User: One tryptophan stands out in this site, on a helix of the target, with charged residues close by. What does a nanobody need to settle there? The target is phosphoserine phosphatase from Paenibacillus, possibly a single domain of it: MKPFAFLSDFDGTLSQRDFYHLMIDRFFPEWGNQFYQDWKKTKKINVEFLNIIFGKLNLTEEQLLDEIRKIPLTPGAIEFVNEVQARGGDFYIVSAGTSWYIERLLQVLEIPNVTVISMPAVHENGALRIAPDTANPFFSEVFGLDKRKVLEDIRGRYRTVLFAGDSEPDLEAAKAADIAFARGELRELLKRDGVSHVPVDDYHAISGYLNNNGWPE
The nanobody I'm starting from, the first parent, is: DVQLVESGGGLVQPGGSLRLSCAASGRITRFNPFGWFRQAPGKAREFVVAISGDGLKYDAVSLEGRFTISRDNAKNTVYLQINSLRPEDTAVYYCASERFGYGIIRQPEDSYDYWGQGTLVTVSS

Modelled complex:
């Protein structure tokens, strides 16, 4: 049994901004922002929403890679991934978006040995289309990926499972983790549900908490 | 629930080429990641190449680009092209996949859930 796993959401947690927001601001600032606001009135951000935004792209893979290089990472993110691994932990990225941009970012940054669990996408005709497998046991009709089922599936390999997230798709995984670190909306959701968590603004704060309170062994 | 069957191994001359196949069946889609590993006599099994669910390819730097992974989604089959074969490439070659069906899992070996039985490649000295 391994000492611990650290599971992190990507968009808005390991990165400062959702990739779809970056694409909206860059390529569809008027239409995309209005569409996002209208969508949120009655629906959750899900695979359908993402495929509408990413489906409007007209970018080569090389042009997409250029946009991926611009993804702003949360302060302390790279250092924290390295520290988790140096302490014998495994780092997982669990994302309701797509692996397509996450894996390419990890290659550009030369960050090895991070497991990414997210939906694949197809690049066709300048656009990205997320390809969910609805028969996959980790599929979520609401969010695309059931992060709690992922967490519970790997839990048996580790003495301790930690989780970091920022928003509603992270809620159930955060409830199931041994320690939950929360940014943004997730703080309010966990507080409302009476769930113990550590509010943080960045990965320096997460590292600081573990240094002060002990890293899992 | 998932079965992987390697084929295409055999005896080859140094400098030659060989293509191995991995036929996948069961609950497998074109988006499942696949890896090739090898195990030489008396050595640990080692990573060779992988392909992610979205087509991103990885290879072991020490193999100098001589090993290429590809897939044929219509046949549910993954291939390993081996070029410029050397006697040190003599090994049993294994195909592997993981059960998540999401994203990339490459190195380490314990990230893969399904394994074939292997196919032997022998490079004459």
């Amino acid at each position: 049994m391994k000492p611990f796993a650290f599971l992190s959401d990507f968009d808005g947690t390991l990165s400062q901004r959702d990739f779809y927001h970056l694409m909206i601001d860059r390529f569809f600032p008027e239409w995309g922002n209005q569409f996002y606001q209208d969508w949120k009135k009655t629906k959750k951000i899900n695979v359908e929403f993402l495929n509408i935004i990413f489906g409007k792209l007209n970018l080569t893979e090389e042009q997409l890679l250029d946009e991926i290089r611009k993804i702003p990472l949360t302060p302390g993110a790279i250092e924290f991934v390295n520290e988790v691994q140096a302490r014998g932990g495994d780092f997982y990225i669990v994302s309701a978006g797509t692996s397509w941009y996450i894996e390419r970012l990890l290659q550009v940054l030369e960050i090895p040995n991070v497991t990414v669990i997210s939906m694949p996408a197809v690049h066709e005709n300048g656009a990205l289309r997320i390809a969910p497998d609805t028969a996959n046991p980790f599929f979520s009709e609401v969010f695309g990926l059931d992060k709690r089922k992922v967490l519970e599936d790997i839990r048996g390999r580790y003495r301790t499972v930690l989780f970091a997230g920022d928003s509603e798709p992270d809620l159930e995984a955060a409830k199931a983790a041994d320690i939950a670190f929360a940014r943004g909306e997730l703080r309010e959701l966990l507080k409302r549900d009476g769930v113990s968590h550590v509010p943080v603004d960045d990965y320096h704060a997460i590292s600081g908490y573990l240094n002060n309170n002990g890293w899992p062994e | 629930d998932v079965q992987l069957v390697e084929s295409g191994g055999g005896l080859v001359q140094p400098g030659g080429s060989l293509r191995l196949s991995c036929a996948a069946s069961g609950r497998i889609t074109r988006f499942n990641p696949f890896g090739w590993f090898r195990q030489a006599p008396g050595k640990a099994r080692e990573f060779v190449v992988a392909i992610s669910g979205d087509g991103l390819k990885y290879d072991a730097v020490s193999l100098e680009g001589r090993f290429t992974i590809s897939r044929d989604n219509a046949k549910n089959t993954v291939y390993l092209q081996i070029n410029s074969l050397r006697p040190e490439d003599t090994a049993v070659y294994y195909c592997a996949s993981e059960r998540f069906g999401y994203g990339i899992i490459r190195q380490p070996e314990d990230s893969y859930d399904y394994w074939g039985q292997g196919t032997l490649v022998t490079v004459s000295s």

Model: The tryptophan is the target's W100. Its helix also presents S99, E103, R104 and Q107, while a neighbouring strand and loops offer a greasier surface, including I117, P120 and F138. In the starting model, the binder's D54 packs on W100 and forms a salt bridge with the target's R104. Nothing here is measured: the structures are modelled, and each verdict on binding is computed from how a structure prediction model scored the interface. Numbering simply counts along each chain, not by an antibody scheme.

User: Take the double mutant L56V, Q107N, in CDR2 and CDR3. How does it rate as a modification to binding?

Model: Neutral, most likely; predicted binding is about the same, and the parent stays. The binder's L56 packs on the target's E103, R104 and Q107, and V56 keeps all three contacts. Valine is smaller but still hydrophobic, which probably explains the tolerance. The binder's own Q107 only comes near the target's N113, and N107 finds no lasting partner, so little is lost there.

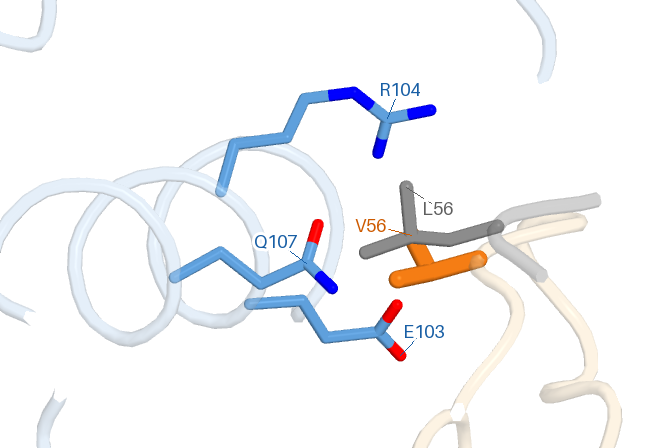
L56V on the binder, with the old side chain in gray, the new one in orange and the target's E103, R104 and Q107 in blue. Each close-up shows one of several predicted models, with close polar atoms joined by dashes; a bond that most other predictions lack is treated as absent in the text.

User: True or false: F100V, in CDR3, strengthens binding to the target.

Model: False; binding is predicted to get weaker, so F100 stays. The phenylalanine packs on the target's I117 and F138, and its backbone hydrogen-bonds to N136. V100 keeps the backbone bond and the F138 contact but loses I117. The smaller hydrophobic surface may be part of the cost, though the contacts give only a partial explanation.

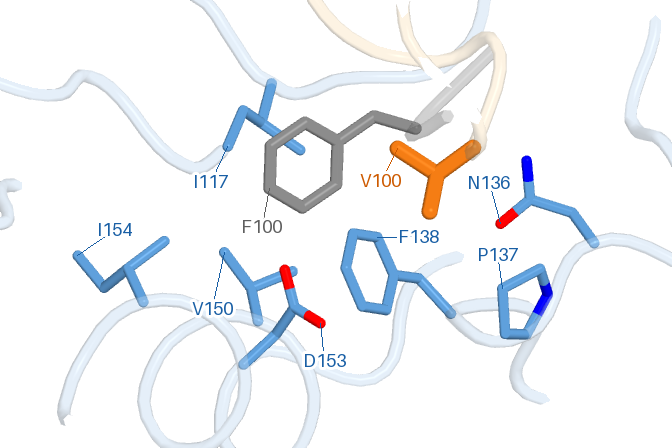
F100V on the binder, beside the target's I117, N136 and F138.

User: Which better describes the G103P mutant, also in CDR3: a stronger binder than the parent, or a weaker one?

Model: A weaker one, by a large margin, in the prediction. G103 makes a backbone-to-backbone hydrogen bond with the target's S118. With P103, the model no longer settles on a reliable placement, so no new contacts can be read. Proline restricts the backbone and limits its hydrogen bonding, a likely problem where the backbone itself does the work. The parent is unchanged.

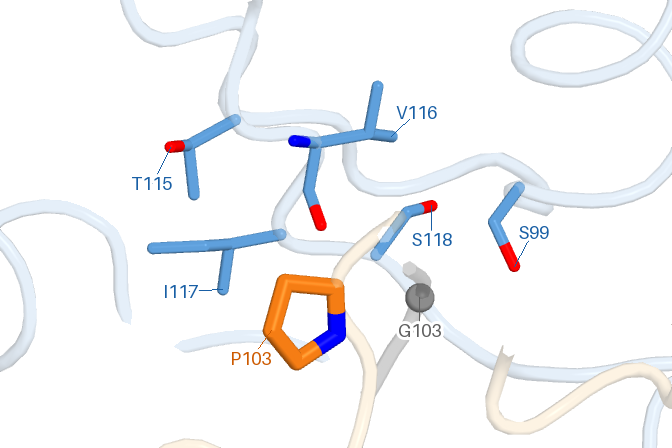
G103P on the binder, near the target's I117 and S118.

User: Does combining L56R and Y58K in CDR2 with Y102E in CDR3 make a better binder?

Model: No, a much worse one, as predicted, and the parent stands. L56 packs on the target's E103, R104 and Q107, Y58 packs on Q107, and Y102 covers I117, S118, M119, N136 and L145. None of the replacements has a dependable modelled position. All three put charge where hydrophobic or aromatic side chains were packing, which probably hurts, but the trio can't be split into individual effects.

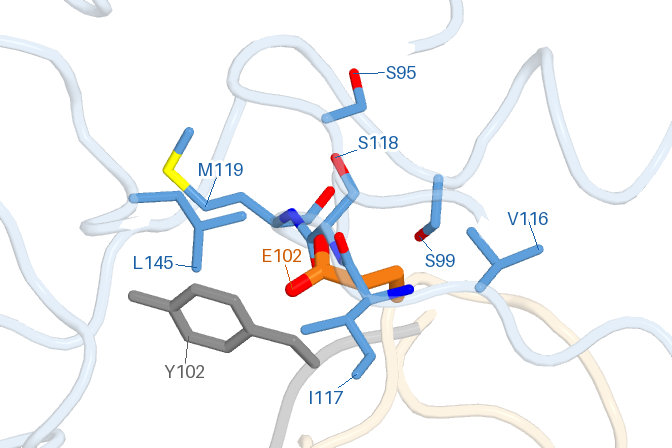
Y102E on the binder, with the mutant laid onto the earlier pose, near the target's I117, S118, M119 and L145.

User: Now Y102F alone. How would you rate it?

Model: Neutral, most likely; the computed binding is about level, so Y102 remains in the parent. F102 packs on the same five target residues: I117, S118, M119, N136 and L145. Only the hydroxyl is gone, which suggests that the aromatic ring does most of the work here.

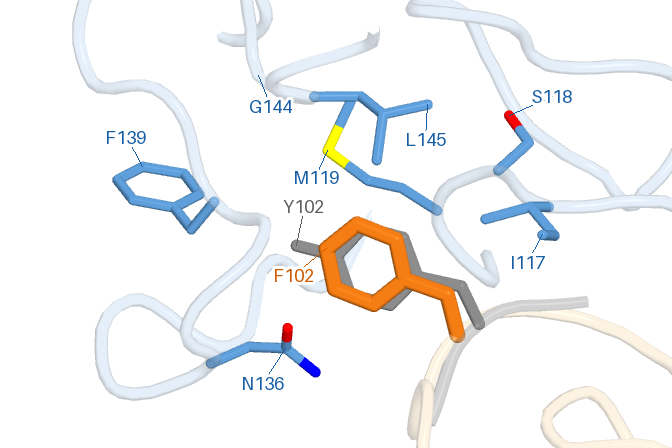
Y102F on the binder, against the target's I117, M119, N136 and L145.

User: True or false: the triple mutant L56P, Y58K, F100I strengthens binding.

Model: False; binding is predicted to be far weaker, and none of the three is kept. The parent's L56 and Y58 both pack on the target's helix, while F100 packs on I117 and F138. The mutant has no trustworthy pose in which to trace their replacements. Proline's restricted backbone and lysine's charge are both plausible troubles, but the contacts can't say which substitution matters most.

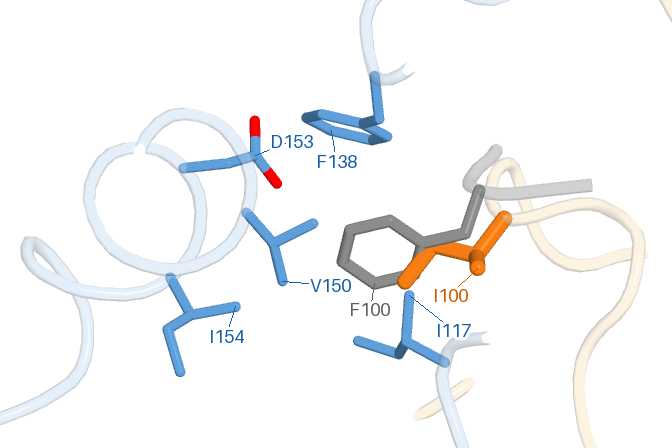
F100I on the binder, with the mutant laid onto the earlier pose, near the target's I117 and F138.

User: Which describes Y58K with I104Y, in CDR2 and CDR3: a stronger binder than the parent, or a weaker one?

Model: A weaker one, and by a lot, according to the prediction; the parent holds. Y58 packs on the target's Q107, whereas I104 only skirts E103, T115 and V116. Neither new side chain is placed with confidence. Swapping an aromatic ring for a charged chain at 58 and adding bulk at 104 may both disturb the fit, and their shares can't be separated.

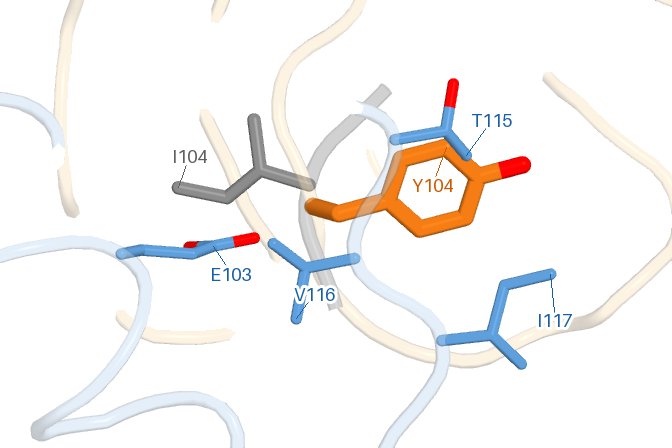
I104Y on the binder, near the target's E103, T115 and V116.

User: Does R99T together with F100A, both in CDR3, make this a better binder?

Model: No, it's no different by prediction, and the parent remains. R99 gives up its salt bridge with the target's D153, though it also leaves the like-charged R157. A100 loses the packing on I117 and F138 but keeps the backbone hydrogen bond to N136. Elsewhere, the side chain of Y102 gains a hydrogen bond to the backbone of G144, which may help offset the losses. V100 kept more packing yet came out worse, so bulk at 100 isn't the whole story.

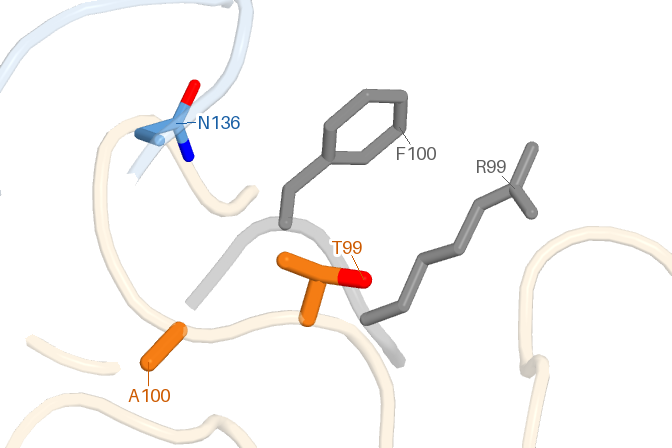
R99T and F100A on the binder, with the old binder laid onto the new pose, near the target's N136.

User: Three at once: D54E and L56I in CDR2, F100Q in CDR3. How does that rate?

Model: Harmful, most likely, with a large predicted loss, so the parent is kept. D54 packs on the target's W100 and P120 and bridges to R104, with L56 alongside on the helix and F100 on I117 and F138. The model gives no firm position for any replacement. Glutamate keeps the charge but is longer, and glutamine puts polarity where a ring packed. Either could contribute; the contacts don't settle it.

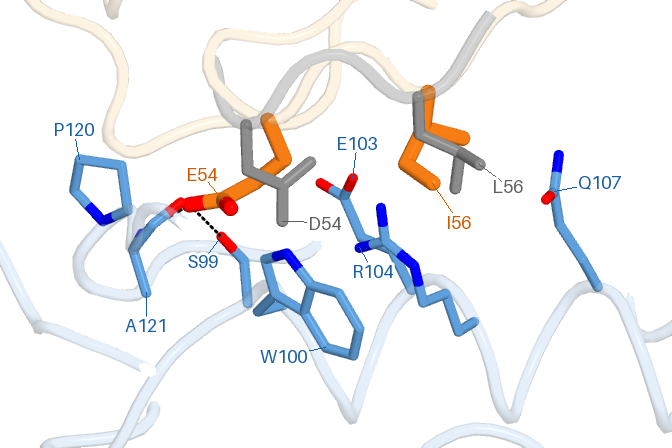
D54E and L56I on the binder, around the target's W100, E103, R104 and P120.

User: True or false: R27M in CDR1, L56Y in CDR2 and Y102Q in CDR3 together strengthen binding.

Model: False; predicted binding falls sharply, and the parent stays put. R27 forms a salt bridge with the target's D133, which uncharged methionine can't make. L56 and Y102 supply packing on the helix and on the I117 to M119 stretch. The replacements can't be located reliably. Losing a charge pair and an aromatic ring would plausibly hurt, but no single substitution can take the blame.

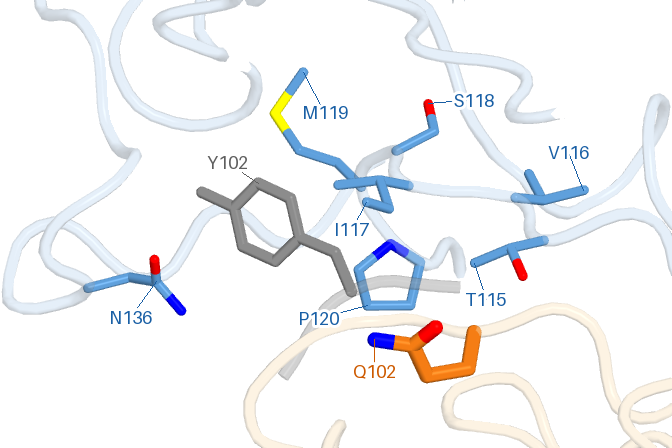
Y102Q on the binder, with the mutant laid onto the earlier pose, near the target's I117, S118, M119 and N136.

User: Which fits D54W, alone in CDR2: a stronger binder than the parent, or a weaker one?

Model: A weaker one, with a large predicted drop, so D54 is retained. The aspartate packs on the target's W100 and P120, bonds to W100's backbone and bridges to R104. W54 has no convincing modelled pose. Tryptophan is far larger and has no negative charge to offer R104, so both size and lost charge are likely reasons.

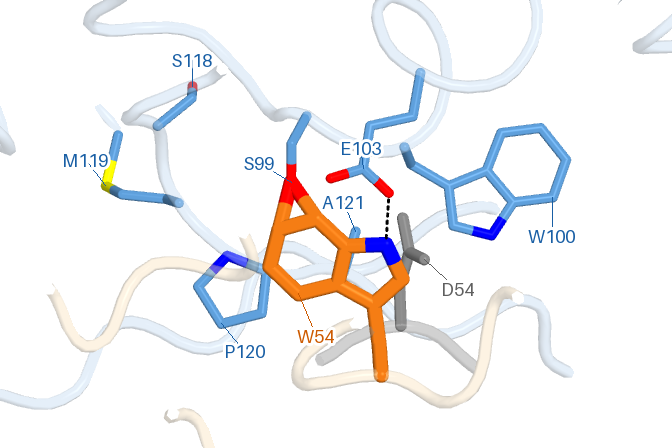
D54W on the binder, near the target's W100, S118, P120 and A121.

User: Does D54S, paired with I105R in CDR3, make a better binder?

Model: Yes, it does, by prediction, and both substitutions carry forward into a new parent. S54 gives up the salt bridge with the target's R104 but still packs on W100. Its side chain hydrogen-bonds to S99 and to the backbone of A121, and its own backbone bonds to R104. R105 moves from the neighbourhood of T115 to that of like-charged R157, which doesn't look helpful. A small polar residue seems to suit position 54, but the pair was tried together, so the credit stays shared.

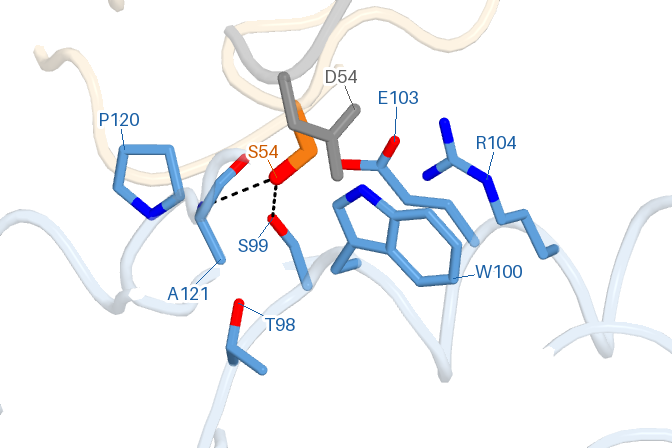
D54S on the binder, among the target's S99, W100, R104 and A121.

User: On that new parent, how does L56K with G101S, in CDR2 and CDR3, rate?

Model: Harmful, most likely, and strongly so in the prediction; neither is adopted. L56 still packs on the target's E103, R104 and Q107, while G101 merely approaches P120 and N136. No clear placement emerges for K56 or S101. Lysine brings charge to a spot where leucine packs, close to the positive R104, a probable drawback. The part played by G101S is unknown.

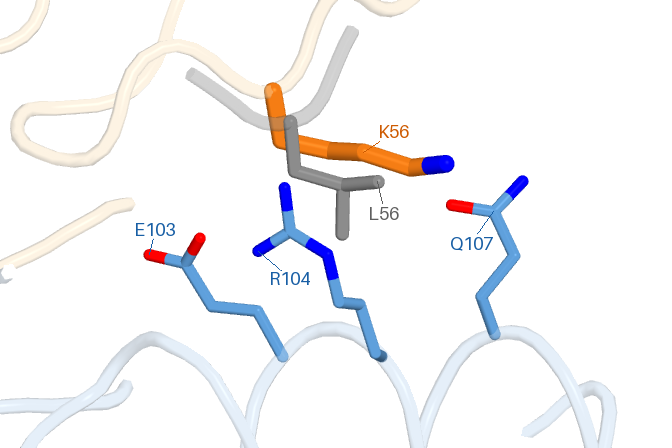
L56K on the binder, facing the target's E103, R104 and Q107.

User: True or false: S54G, by itself, strengthens binding.

Model: False; binding is predicted to weaken, and S54 stays in the parent. G54 lies near the target's W100, R104, P120 and A121 but loses the serine's packing and hydrogen bonds. Glycine has no side chain to replace them. Because this substitution stands alone, it supports the inference that the serine side chain is useful here.

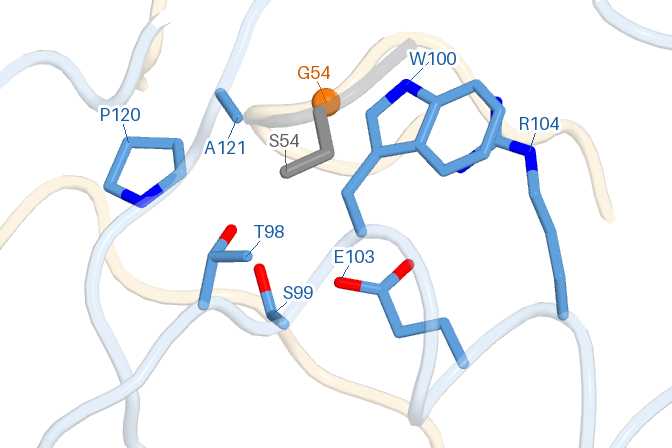
S54G on the binder, beside the target's S99, W100, R104 and A121.

User: Which describes S54D, L56T and I104F together: a stronger binder than the parent, or a weaker one?

Model: A weaker one, far weaker in the model's estimate, so the parent persists. S54 has its hydrogen bonds around W100, L56 packs on the helix, and I104 pairs backbone to backbone with the target's V116. The new residues have no dependable contacts. The starting design accommodated aspartate at 54, so that change alone is an unlikely explanation. Threonine's smaller, more polar side chain or phenylalanine's bulk could matter, but the combination hides which.

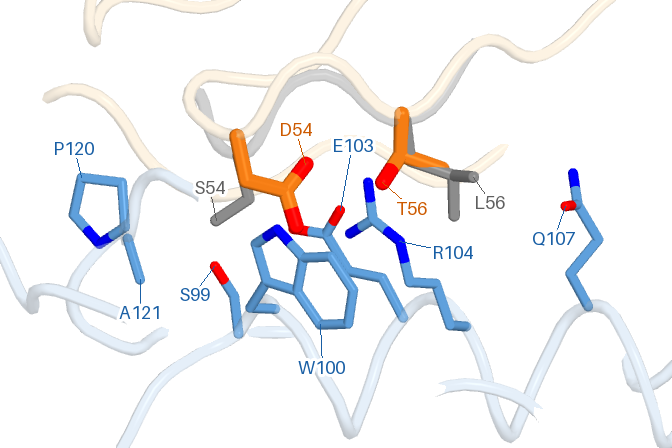
S54D and L56T on the binder, with the mutant laid onto the earlier pose, near the target's W100, E103, R104 and Q107.

User: Does R30E in CDR1, with F100G and R106L in CDR3, make a better binder?

Model: Yes, it's predicted to be better, and all three join the parent. On paper they lose contacts: F100 no longer packs on the target's P137 and F138, and R106 drops a hydrogen bond to the backbone of I111. E30 sits loosely near R129, an opposite charge. Meanwhile Y58 gains a hydrogen bond to E103, and Y102 gains one to the backbone of D133. Those gains may help, but the contacts don't fully explain the improvement or divide the credit.

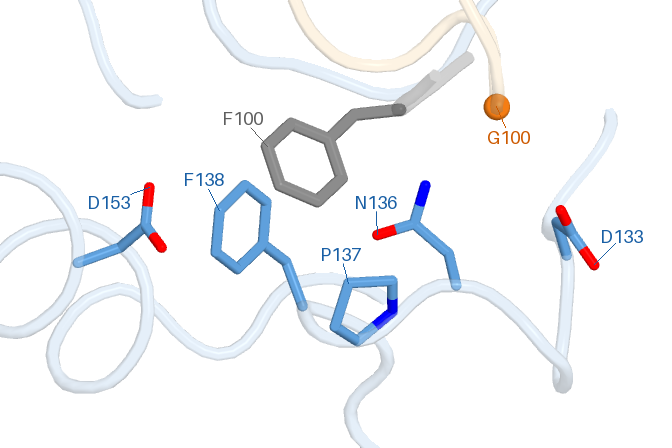
F100G on the binder, near the target's D133, N136, P137 and F138.

User: And G103I, alone on this latest parent. How does it rate?

Model: Beneficial, most likely, with a large predicted gain, so I103 is carried forward. G103 only grazed the target's V116 and I117; I103 packs on I117 and F138. Y102 loses its hydrogen bond to the backbone of G144, apparently a small price. A hydrophobic side chain meeting hydrophobic neighbours is the likely reason.

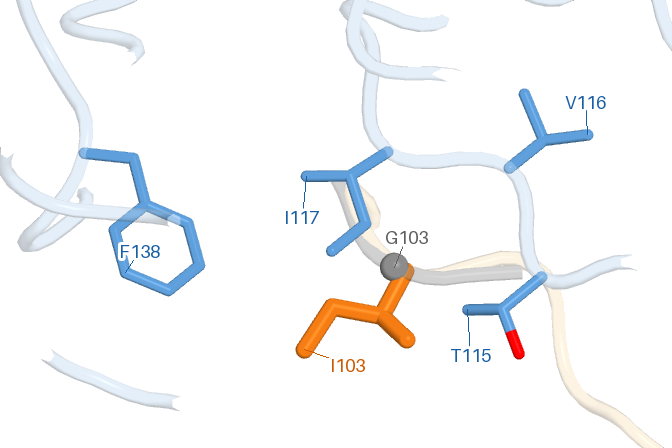
G103I on the binder, against the target's V116, I117 and F138.

User: So which design comes out on top?

Model: This last mutant is the overall best, predicted to bind far better than the start. It carries R30E, D54S, F100G, G103I, I105R and R106L: DVQLVESGGGLVQPGGSLRLSCAASGRITEFNPFGWFRQAPGKAREFVVAISGSGLKYDAVSLEGRFTISRDNAKNTVYLQINSLRPEDTAVYYCASERGGYIIRLQPEDSYDYWGQGTLVTVSS

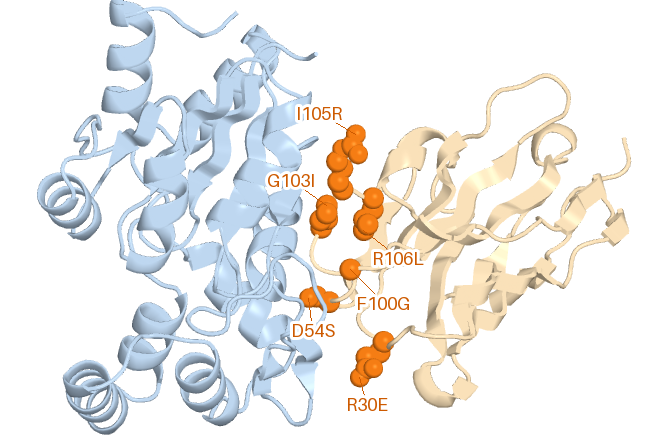
The whole final complex, with the target in pale blue, the binder in pale orange and the side chains that differ from the start as orange spheres.

User: What, then, does this target want from a binder?

Model: Around W100, the predictions favor a small polar residue at binder position 54. Serine does well there, glycine loses its contacts, and tryptophan is strongly disfavored. Aspartate is workable in the starting design.

Against the target's E103, R104 and Q107, they favor a compact hydrophobic residue at 56. Leucine serves throughout and valine is tolerated. Charged, proline, tyrosine, threonine and even isoleucine versions all fell within failing combinations, so their individual costs remain uncertain. Keeping Y58 is also prudent, since lysine there appeared only in poor combinations.

Position 102 wants an aromatic ring: phenylalanine matches tyrosine, while glutamate and glutamine appeared only in failing groups. At 103, isoleucine reaches the greasy patch of I117 and F138, whereas proline is best avoided. I104 is worth keeping for its backbone pairing with V116; the bulkier aromatics tried there failed, though always in company.

Position 100 resists a simple rule. Valine alone hurt, yet alanine and glycine were acceptable within combinations, so a large side chain isn't essential there. The benefits of E30, R105 and L106 remain tied to the substitutions that came with them. Overall, the predictions favor small and polar beside W100, compact and hydrophobic along the helix, and aromatic or greasy over the strand and its loops, with caution about new charge or bulk in those packed spots.